Side-chain replacements in a minibinder against a 4Fe-4S binding protein

The target was a 4Fe-4S binding protein from Candidatus Aenigmatarchaeota archaeon, possibly a single domain of it.

Target sequence: MPPIIVQEKCIGCGACVAVCPYQALEMDEDNIAELVIDKCKDDWSCVPVCPTEAVLKPPADFKVTKRVYTEKEIEQMGLIVKGTNAFWKEKKE

Starting binder sequence: SPNRRRGKRVYERIRGNYVRSLKEGASKSDMDIMIRHMRLLHMYLRGKEIDEEVVRELKREAKNVSDRELREILEDIIDVVENQ

Structure prediction before any mutation:
């Protein structure tokens, strides 16, 4: 499962791009990290290296479909963020 | 805007230094200093309101960095933020 990238938390440091062995992350022109979904091999080296916790591990049944997410989108999808992990807000689902 | 273009170039410089420092295993203190300055520059380039107390603190931090290349980059960041 690829990571969730949170736009508002990214400061454009480039660490995640530099560490990914599959080149599955890139910086856009606004210095926001974006996922290249097709290249991601679930390496997750990008998660611990992010200094602002903008790159998250999703819950096991979450499907990452966007190159980057806003905080509003994350909330609307029913996720709670704790550190470098995203969890489903509600236990029932 | 000439100042915003300068800011974008300085951002590229600090990012390059940060990635190199990460690969070389630089101290947590140096890495944290770079993060704080990158965050300040990032907020400036996005048009966010800048806390002048934070600018003064970061300016002090930059002057005490021993590595000349890094110090110059950090001082350029401060200069960009102070001079719209």
């Amino acid at each position: 499962m690829p990571p969730i990238i949170v736009q508002e938390k990214c400061i454009g440091c480039g660490a995640c791009v530099a560490v990914c062995p599959y080149q599955a992350l890139e910086m856009d022109e606004d210095n926001i990290a974006e996922l290249v979904i097709d290249k991601c091999k679930d390496d997750w080296s990008c998660v611990p290296v992010c200094p602002t916790e903008a790159v998250l591990k999703p819950p096991a049944d979450f499907k990452v479909t966007k190159r980057v997410y806003t905080e509003k989108e994350i909330e609307q999808m029913g996720l709670i963020v704790k550190g470098t992990n995203a969890f489903w807000k509600e236990k029932k689902e | 805007s000439p100042n915003r273009r300068r800011g974008k170039r300085v951002y590229e410089r600090i990012r390059g230094n940060y990635v190199r420092s990460l690969k070389e295993g630089a101290s947590k203190s140096d890495m944290d200093i770079m993060i704080r300055h990158m965050r300040l520059l990032h907020m400036y380039l996005r048009g966010k309101e800048i806390d002048e107390e934070v600018v003064r603190e970061l300016k002090r931090e930059a002057k005490n960095v021993s590595d000349r290349e890094l110090r110059e980059i950090l001082e350029d960041i401060i200069d960009v933020v102070e001079n719209q």

Nothing here was measured experimentally; all structures and binding effects are computational predictions.

Step 1. The replacement L22A was made in the binder's first helix, and predicted binding declined. Alanine keeps a helix's shape well but offers much less hydrophobic surface than leucine. Neither the starting design nor the variant could be placed reliably on the target, so no contact could be blamed. The starting design remained the reference, meaning the best design so far and the one on which each replacement was made.

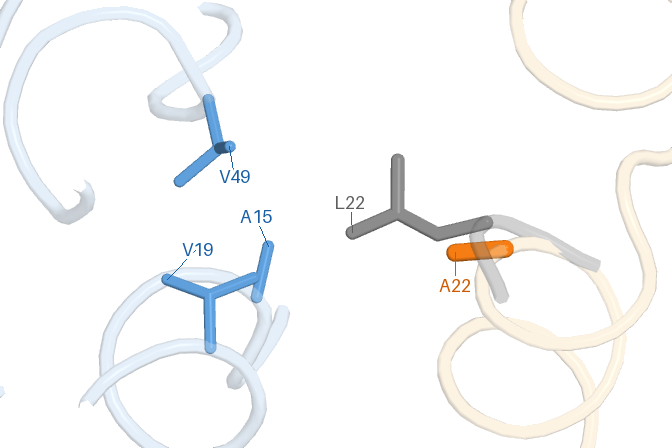
L22A near target A15, V19 and V49, with the old side chain in gray, the new one in orange and the target's residues in blue. Throughout, dashed lines are the polar contacts of just the one model drawn; only those that persist from model to model count as bonds in the text.

Step 2. Introduced into the reference, R15E produced a loss in predicted binding. It reversed the charge at this position in the first helix and shortened the side chain. With the placement of both designs uncertain, there was no telling whether charge or reach mattered more. The binder kept R15.

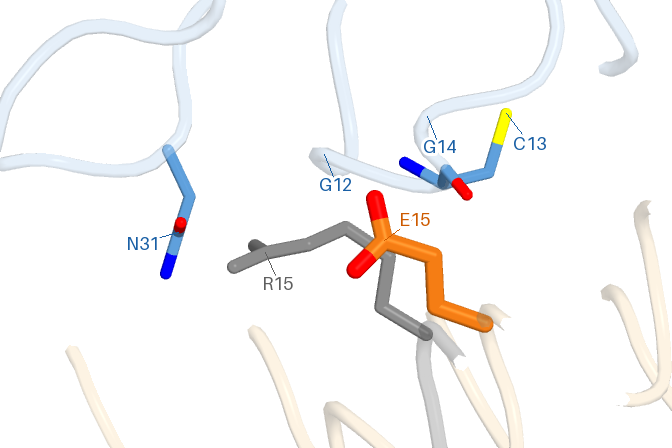
R15E, shown with target G12, C13, G14 and N31.

Step 3. The I35V variant was predicted to bind more strongly than the reference. For the first time the binder took up a well-defined position, with V35, in its second helix, resting against P51 in a target loop. Valine is branched and hydrophobic like isoleucine but one carbon smaller, so it may have let the helix settle more comfortably against the proline ring. There were no dependable earlier contacts to check this against. I35V became the reference.

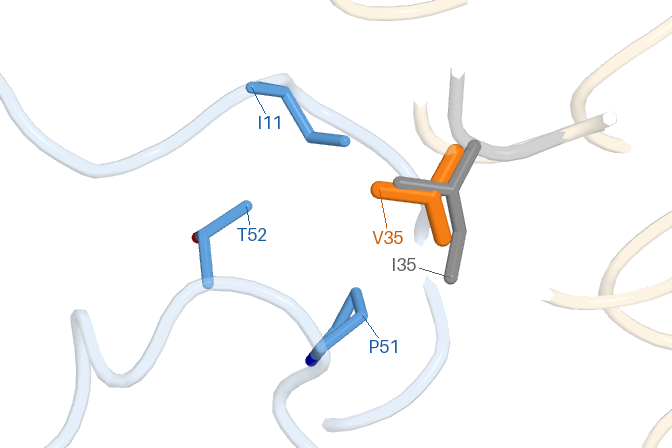
I35V, shown with target I11, P51 and T52.

Step 4. L22K was evaluated next, and it badly hurt predicted binding. In the reference, binder L22 lay against target A15 and V49, both nonpolar, whereas the lysine variant had no clear binding position. Putting a charged group against such a patch usually costs it favorable interactions with water and offers nothing in return, which was the likely problem. A need for hydrophobic cover here would also fit the earlier decline with alanine. L22 stayed.

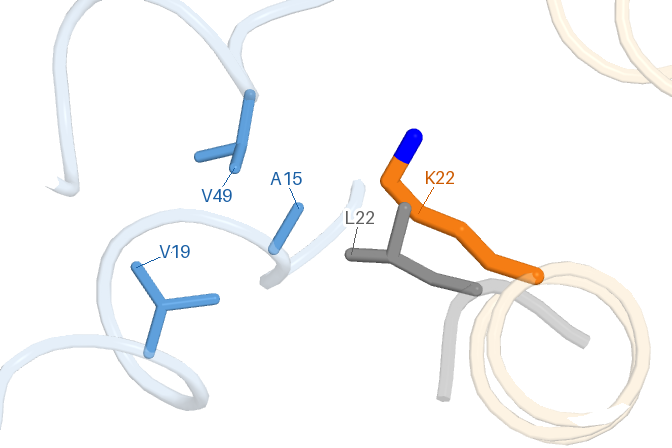
L22K, shown with target A15, V19 and V49.

Step 5. With H42L, in the second helix, predicted affinity worsened. Binder H42 had been hydrogen-bonded to the backbone of target C10 while leaning on the neighboring I11. Leucine could in principle supply the nonpolar contact, but its side chain cannot form hydrogen bonds, and the variant could not be positioned with any certainty. This suggested that the site needed a polar partner for the target's exposed backbone. H42 was retained.

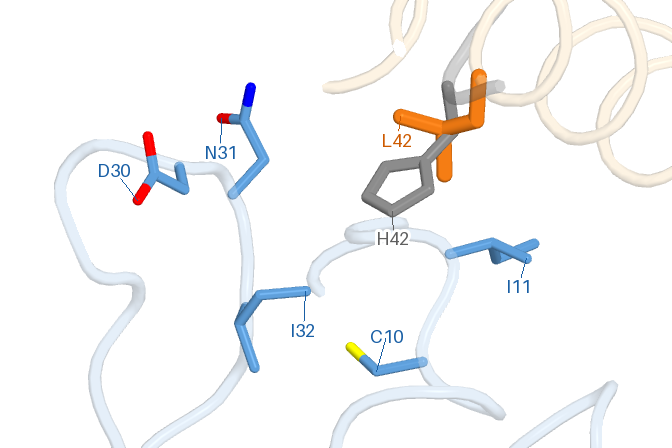
H42L, shown with target C10, I11, D30, N31 and I32.

Step 6. Carrying R15N, the binder was expected to attach less firmly. Binder R15 had stretched along target C13 and G14 and made a hydrogen bond to N31, on a target strand. Asparagine can also form hydrogen bonds, but it is much shorter and may have been unable to reach a partner. The variant's placement was too uncertain to confirm that, and the reference was unchanged.

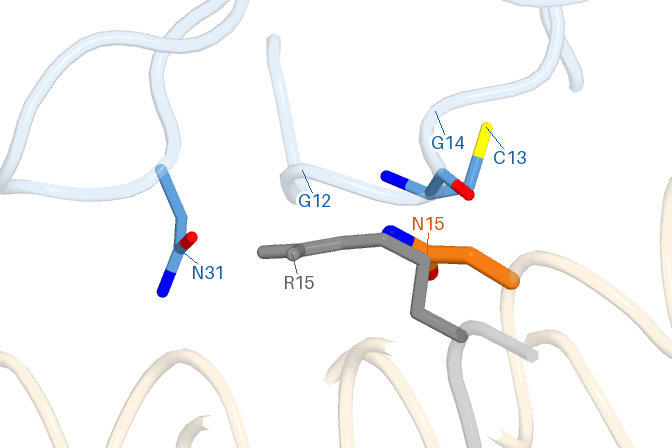
R15N, shown with target G12, C13, G14 and N31.

Step 7. The replacement Y18V, in the first helix, brought a decline in predicted binding. The ring of binder Y18 had rested on C13 in a target loop, and with valine there was no trustworthy model of the complex. Valine has neither the reach nor the broad face of tyrosine, and it is less at home in a helix. Either lost coverage or a less stable helix could have been responsible. Y18 was kept.

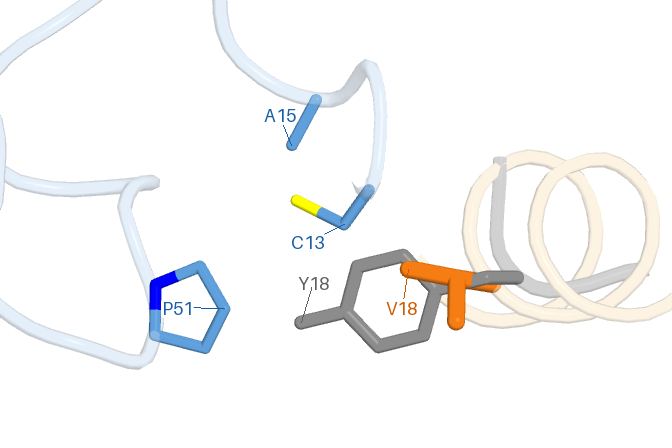
Y18V, shown with target C13, A15 and P51.

Step 8. Placed in the reference, R15I produced a large loss in predicted binding. Isoleucine could not reproduce the arginine's hydrogen bond to target N31, and it put branched bulk close to the helix backbone, where the slender arginine had passed over target C13 and G14. The variant had no well-defined binding position. Hydrophobicity alone evidently did not suit this site, and the replacement was dropped.

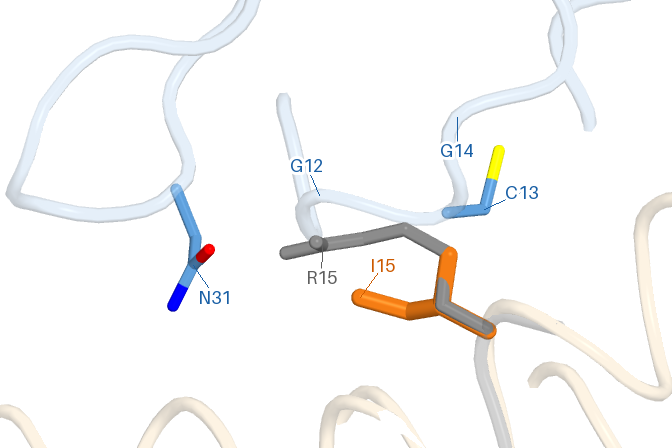
R15I, with the variant laid onto the earlier design's pose and target G12, C13, G14 and N31 drawn.

Step 9. The V19S variant was predicted to bind far less strongly than the reference. Binder V19, in the first helix, had sat against target G14 and A18, where a loop runs into a helix. Glycine and alanine leave a shallow surface that a compact hydrophobic side chain can cover closely. Serine, being smaller and polar, probably covered it poorly, though the variant could not be placed well enough to show this. The binder kept V19.

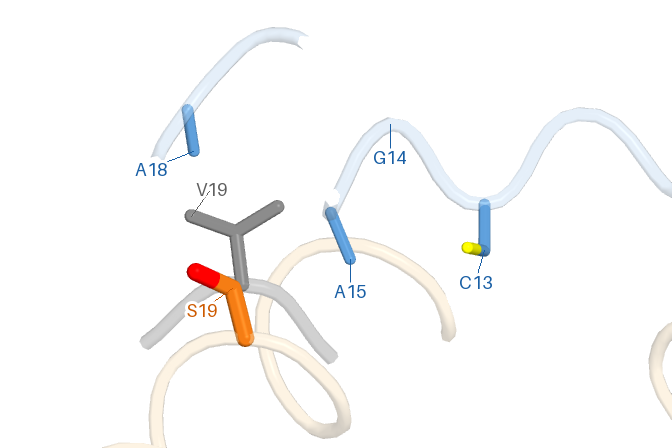
Binder replacement V19S, shown with target C13, G14, A15 and A18.

Step 10. R46E, in the second helix, was evaluated and hurt predicted binding. Binder R46 had only grazed target Q7, D30 and I32, and the glutamate variant lacked a dependable binding position. Such light contacts did little to explain the decline. One possibility was electrostatic, since charges act over a distance and the replacement turned a positive residue near the acidic D30 into a negative one. R46 stayed.

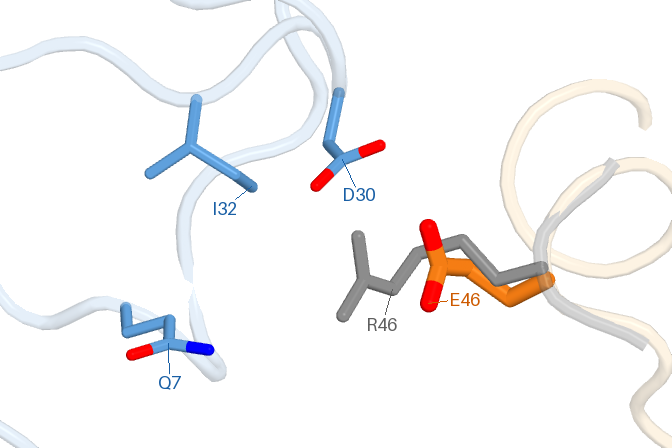
R46E, shown with target Q7, D30 and I32.

Step 11. With R15Q, predicted affinity improved. Binder Q15 preserved the hydrogen bond to target N31 and exchanged the arginine's packing on C13 and G14 for a hydrogen bond to the backbone of G12. Glutamine's flexible arm and neutral amide, which both donates and accepts, seemed well matched to these partners. By that reading, asparagine had been too short, isoleucine had lacked polar groups, and glutamate had offered the length but a negative charge and no donor. R15Q joined I35V in the reference.

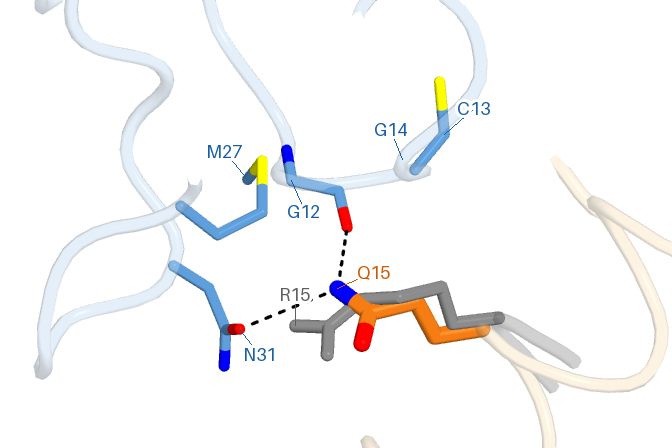
R15Q, shown with target G12, C13, G14, M27 and N31.

Step 12. Carrying L22Y, the binder was expected to hold the target less firmly. The tyrosine still touched target V49, but it lay against target V19 where the leucine had contacted A15. Binder Y18 picked up the contact with target A15. These rearrangements did not clearly explain the decline. Taken with the alanine and lysine results, it suggested that a medium-sized aliphatic side chain fitted this patch best, and L22 was retained.

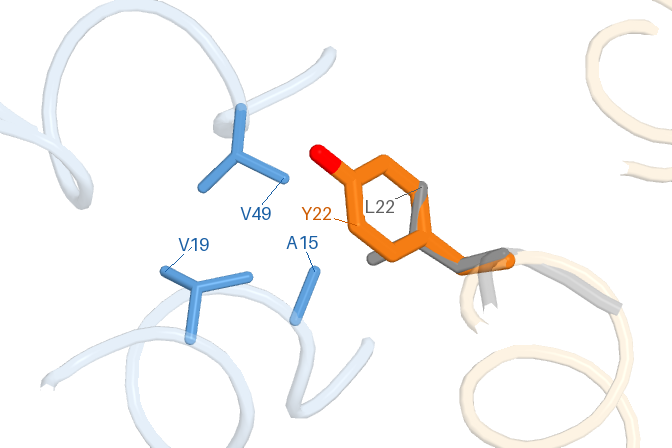
L22Y, shown with target A15, V19 and V49.

Step 13. The replacement M38W was made in the second helix, and predicted binding fell sharply. Binder M38 had nestled against target I11 and C13, while the tryptophan variant had no reliable placement. Methionine is narrow and can bend to follow an uneven loop surface. Tryptophan is also hydrophobic, but its wide, rigid rings probably could not fit the same space without pushing the partners apart. M38 remained in the reference.

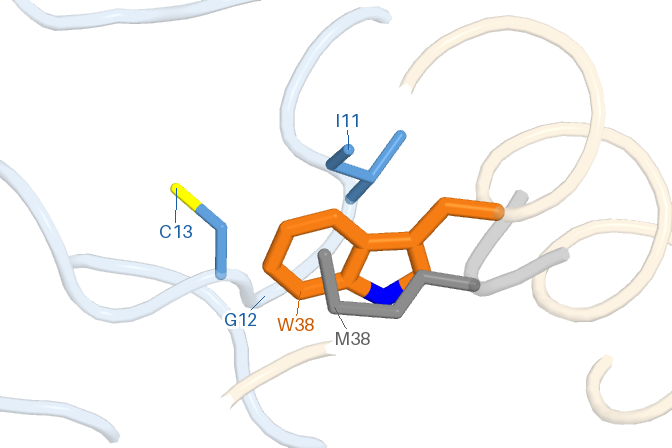
M38W, shown with target I11, G12 and C13.

Step 14. Introduced into the reference, Q15H produced a large loss in predicted binding. The glutamine had been hydrogen-bonded to the backbone of target G12 and to N31, and with histidine the binder's position became uncertain. Histidine has hydrogen-bonding atoms, but they are fixed in a ring that may not have met those partners at suitable distances and angles. As with asparagine, polarity alone appeared insufficient. Q15 stayed.

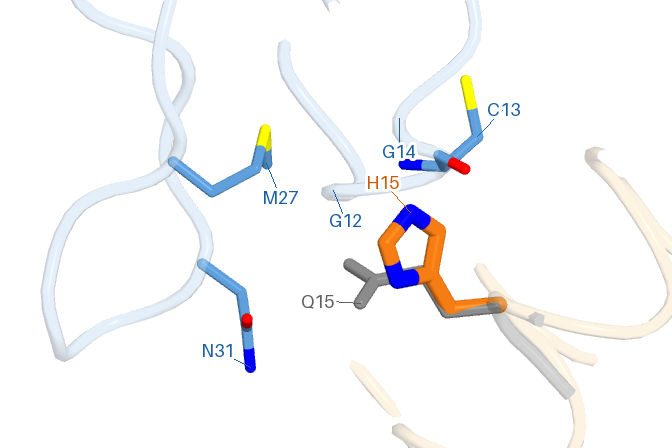
Q15H, shown with target G12, C13, G14, M27 and N31.

Step 15. The V35I variant, which restored the starting residue, was predicted to bind less strongly than the reference. Both valine and isoleucine rested on target P51, so the contacts did not account for the difference. The result did agree with step 3, now with glutamine at binder position 15, supporting the inference that the smaller side chain fitted better. V35 was kept.

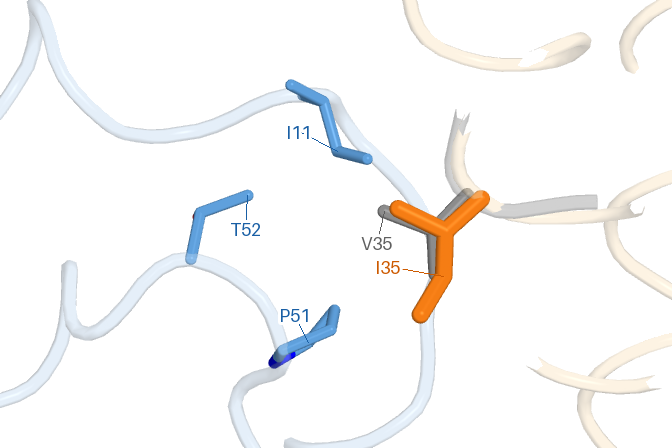
V35I, shown with target I11, P51 and T52.

Step 16. Y11F, in the first helix, was evaluated and greatly helped predicted binding. Removing the hydroxyl cost binder Y11 its hydrogen bond to the backbone of target I11, while the ring stayed against G12 and N31. Elsewhere, binder V35 gained contact with target I11, and binder H42 switched its hydrogen bonding from the backbone of target C10 to that of D30 and N31. The hydroxyl may have held the binder in a less favorable seating, so that giving up its bond allowed a better overall fit. Y11F was carried into the reference.

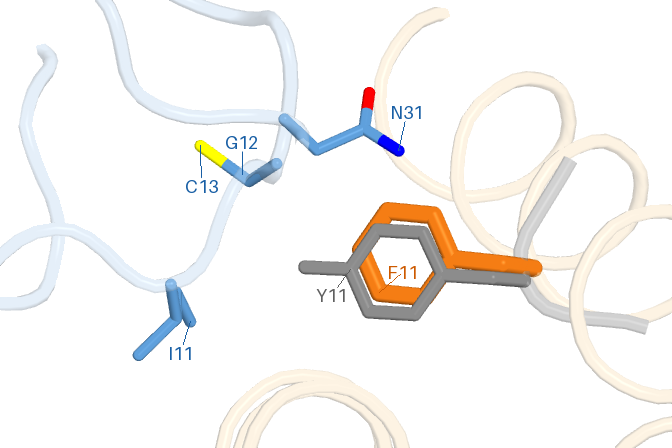
Binder replacement Y11F, shown with target I11, G12, C13 and N31.

Step 17. With F11M, predicted affinity worsened. The phenylalanine had lain against target G12 and N31, whereas methionine only brushed those residues and I11. Binder H42 lost its hydrogen bonds to the backbone of target D30 and N31, and binder V19 lost contact with target G14. New contacts, binder Q15 against target C13 and a salt bridge from binder R46 to target D30, apparently did not compensate. A flat ring seemed to support the interface better than a flexible chain, and F11 stayed.

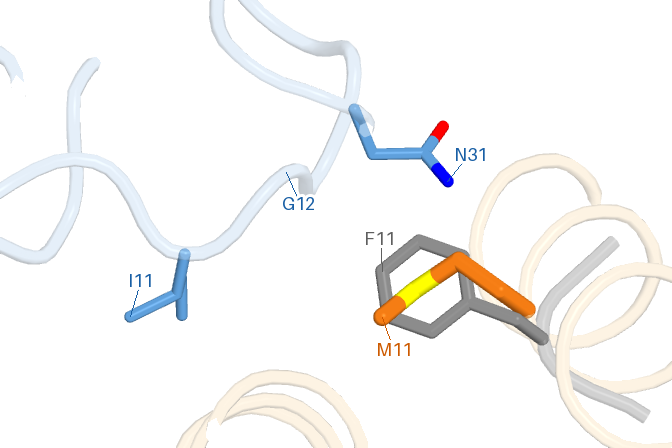
Binder replacement F11M, shown with target I11, G12 and N31.

Step 18. Carrying Q15R, the binder was expected to attach less firmly. The restored arginine lay along target C13 and G14 again and kept a hydrogen bond to N31, but the bond to the G12 backbone was gone. This mirrored step 11 and suggested that the backbone bond was worth more than the extra packing, with either tyrosine or phenylalanine at binder position 11. Q15 was retained.

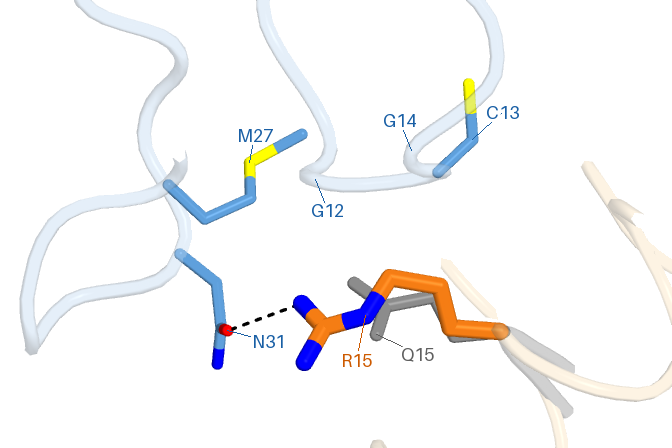
Q15R, shown with target G12, C13, G14, M27 and N31.

The best design overall was the one from step 16, combining Y11F, R15Q and I35V. It was predicted to bind far better than the starting design, with a confidently modelled interface.

Final binder sequence: SPNRRRGKRVFERIQGNYVRSLKEGASKSDMDIMVRHMRLLHMYLRGKEIDEEVVRELKREAKNVSDRELREILEDIIDVVENQ

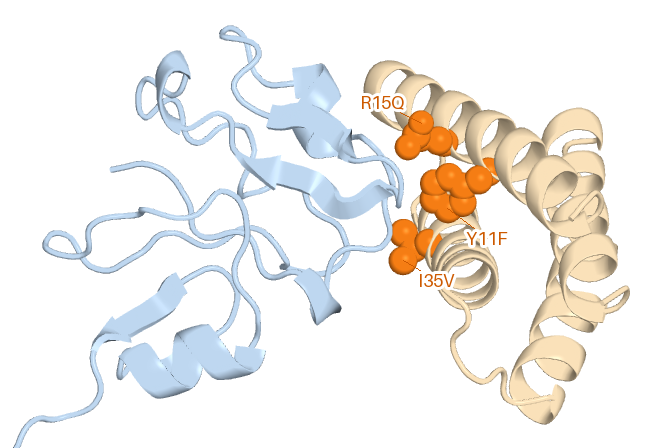
The whole final complex, with the target in pale blue, the binder in pale orange and the side chains that differ from the start as orange spheres.

For this target, the predictions favored two helices fitted closely around the loop from C10 to G14 and the neighboring N31. On the binder's first helix, they favored a ring without a hydroxyl at position 11, lying on target G12 and N31, and glutamine at 15, hydrogen-bonding to N31 and the G12 backbone. Further along, they preferred aromatic Y18 over target C13, compact V19 on target G14 and A18, and aliphatic L22 on target A15.

On the second helix, they favored valine at 35 against target I11 and P51, flexible M38 on target I11 and C13, and H42 to touch I11 while hydrogen-bonding to the backbone of target D30 and N31. Binder R46, which finished against target I32, was preferred to glutamate. Binder R39 also rested on target I11 but was never varied.

The predictions argued most strongly against lysine at binder position 22, serine at 19, tryptophan at 38, and isoleucine or histidine at 15. More generally, they favored matching each side chain's size and reach to its patch, and judging a hydrogen bond or salt bridge by how the rest of the interface fitted around it.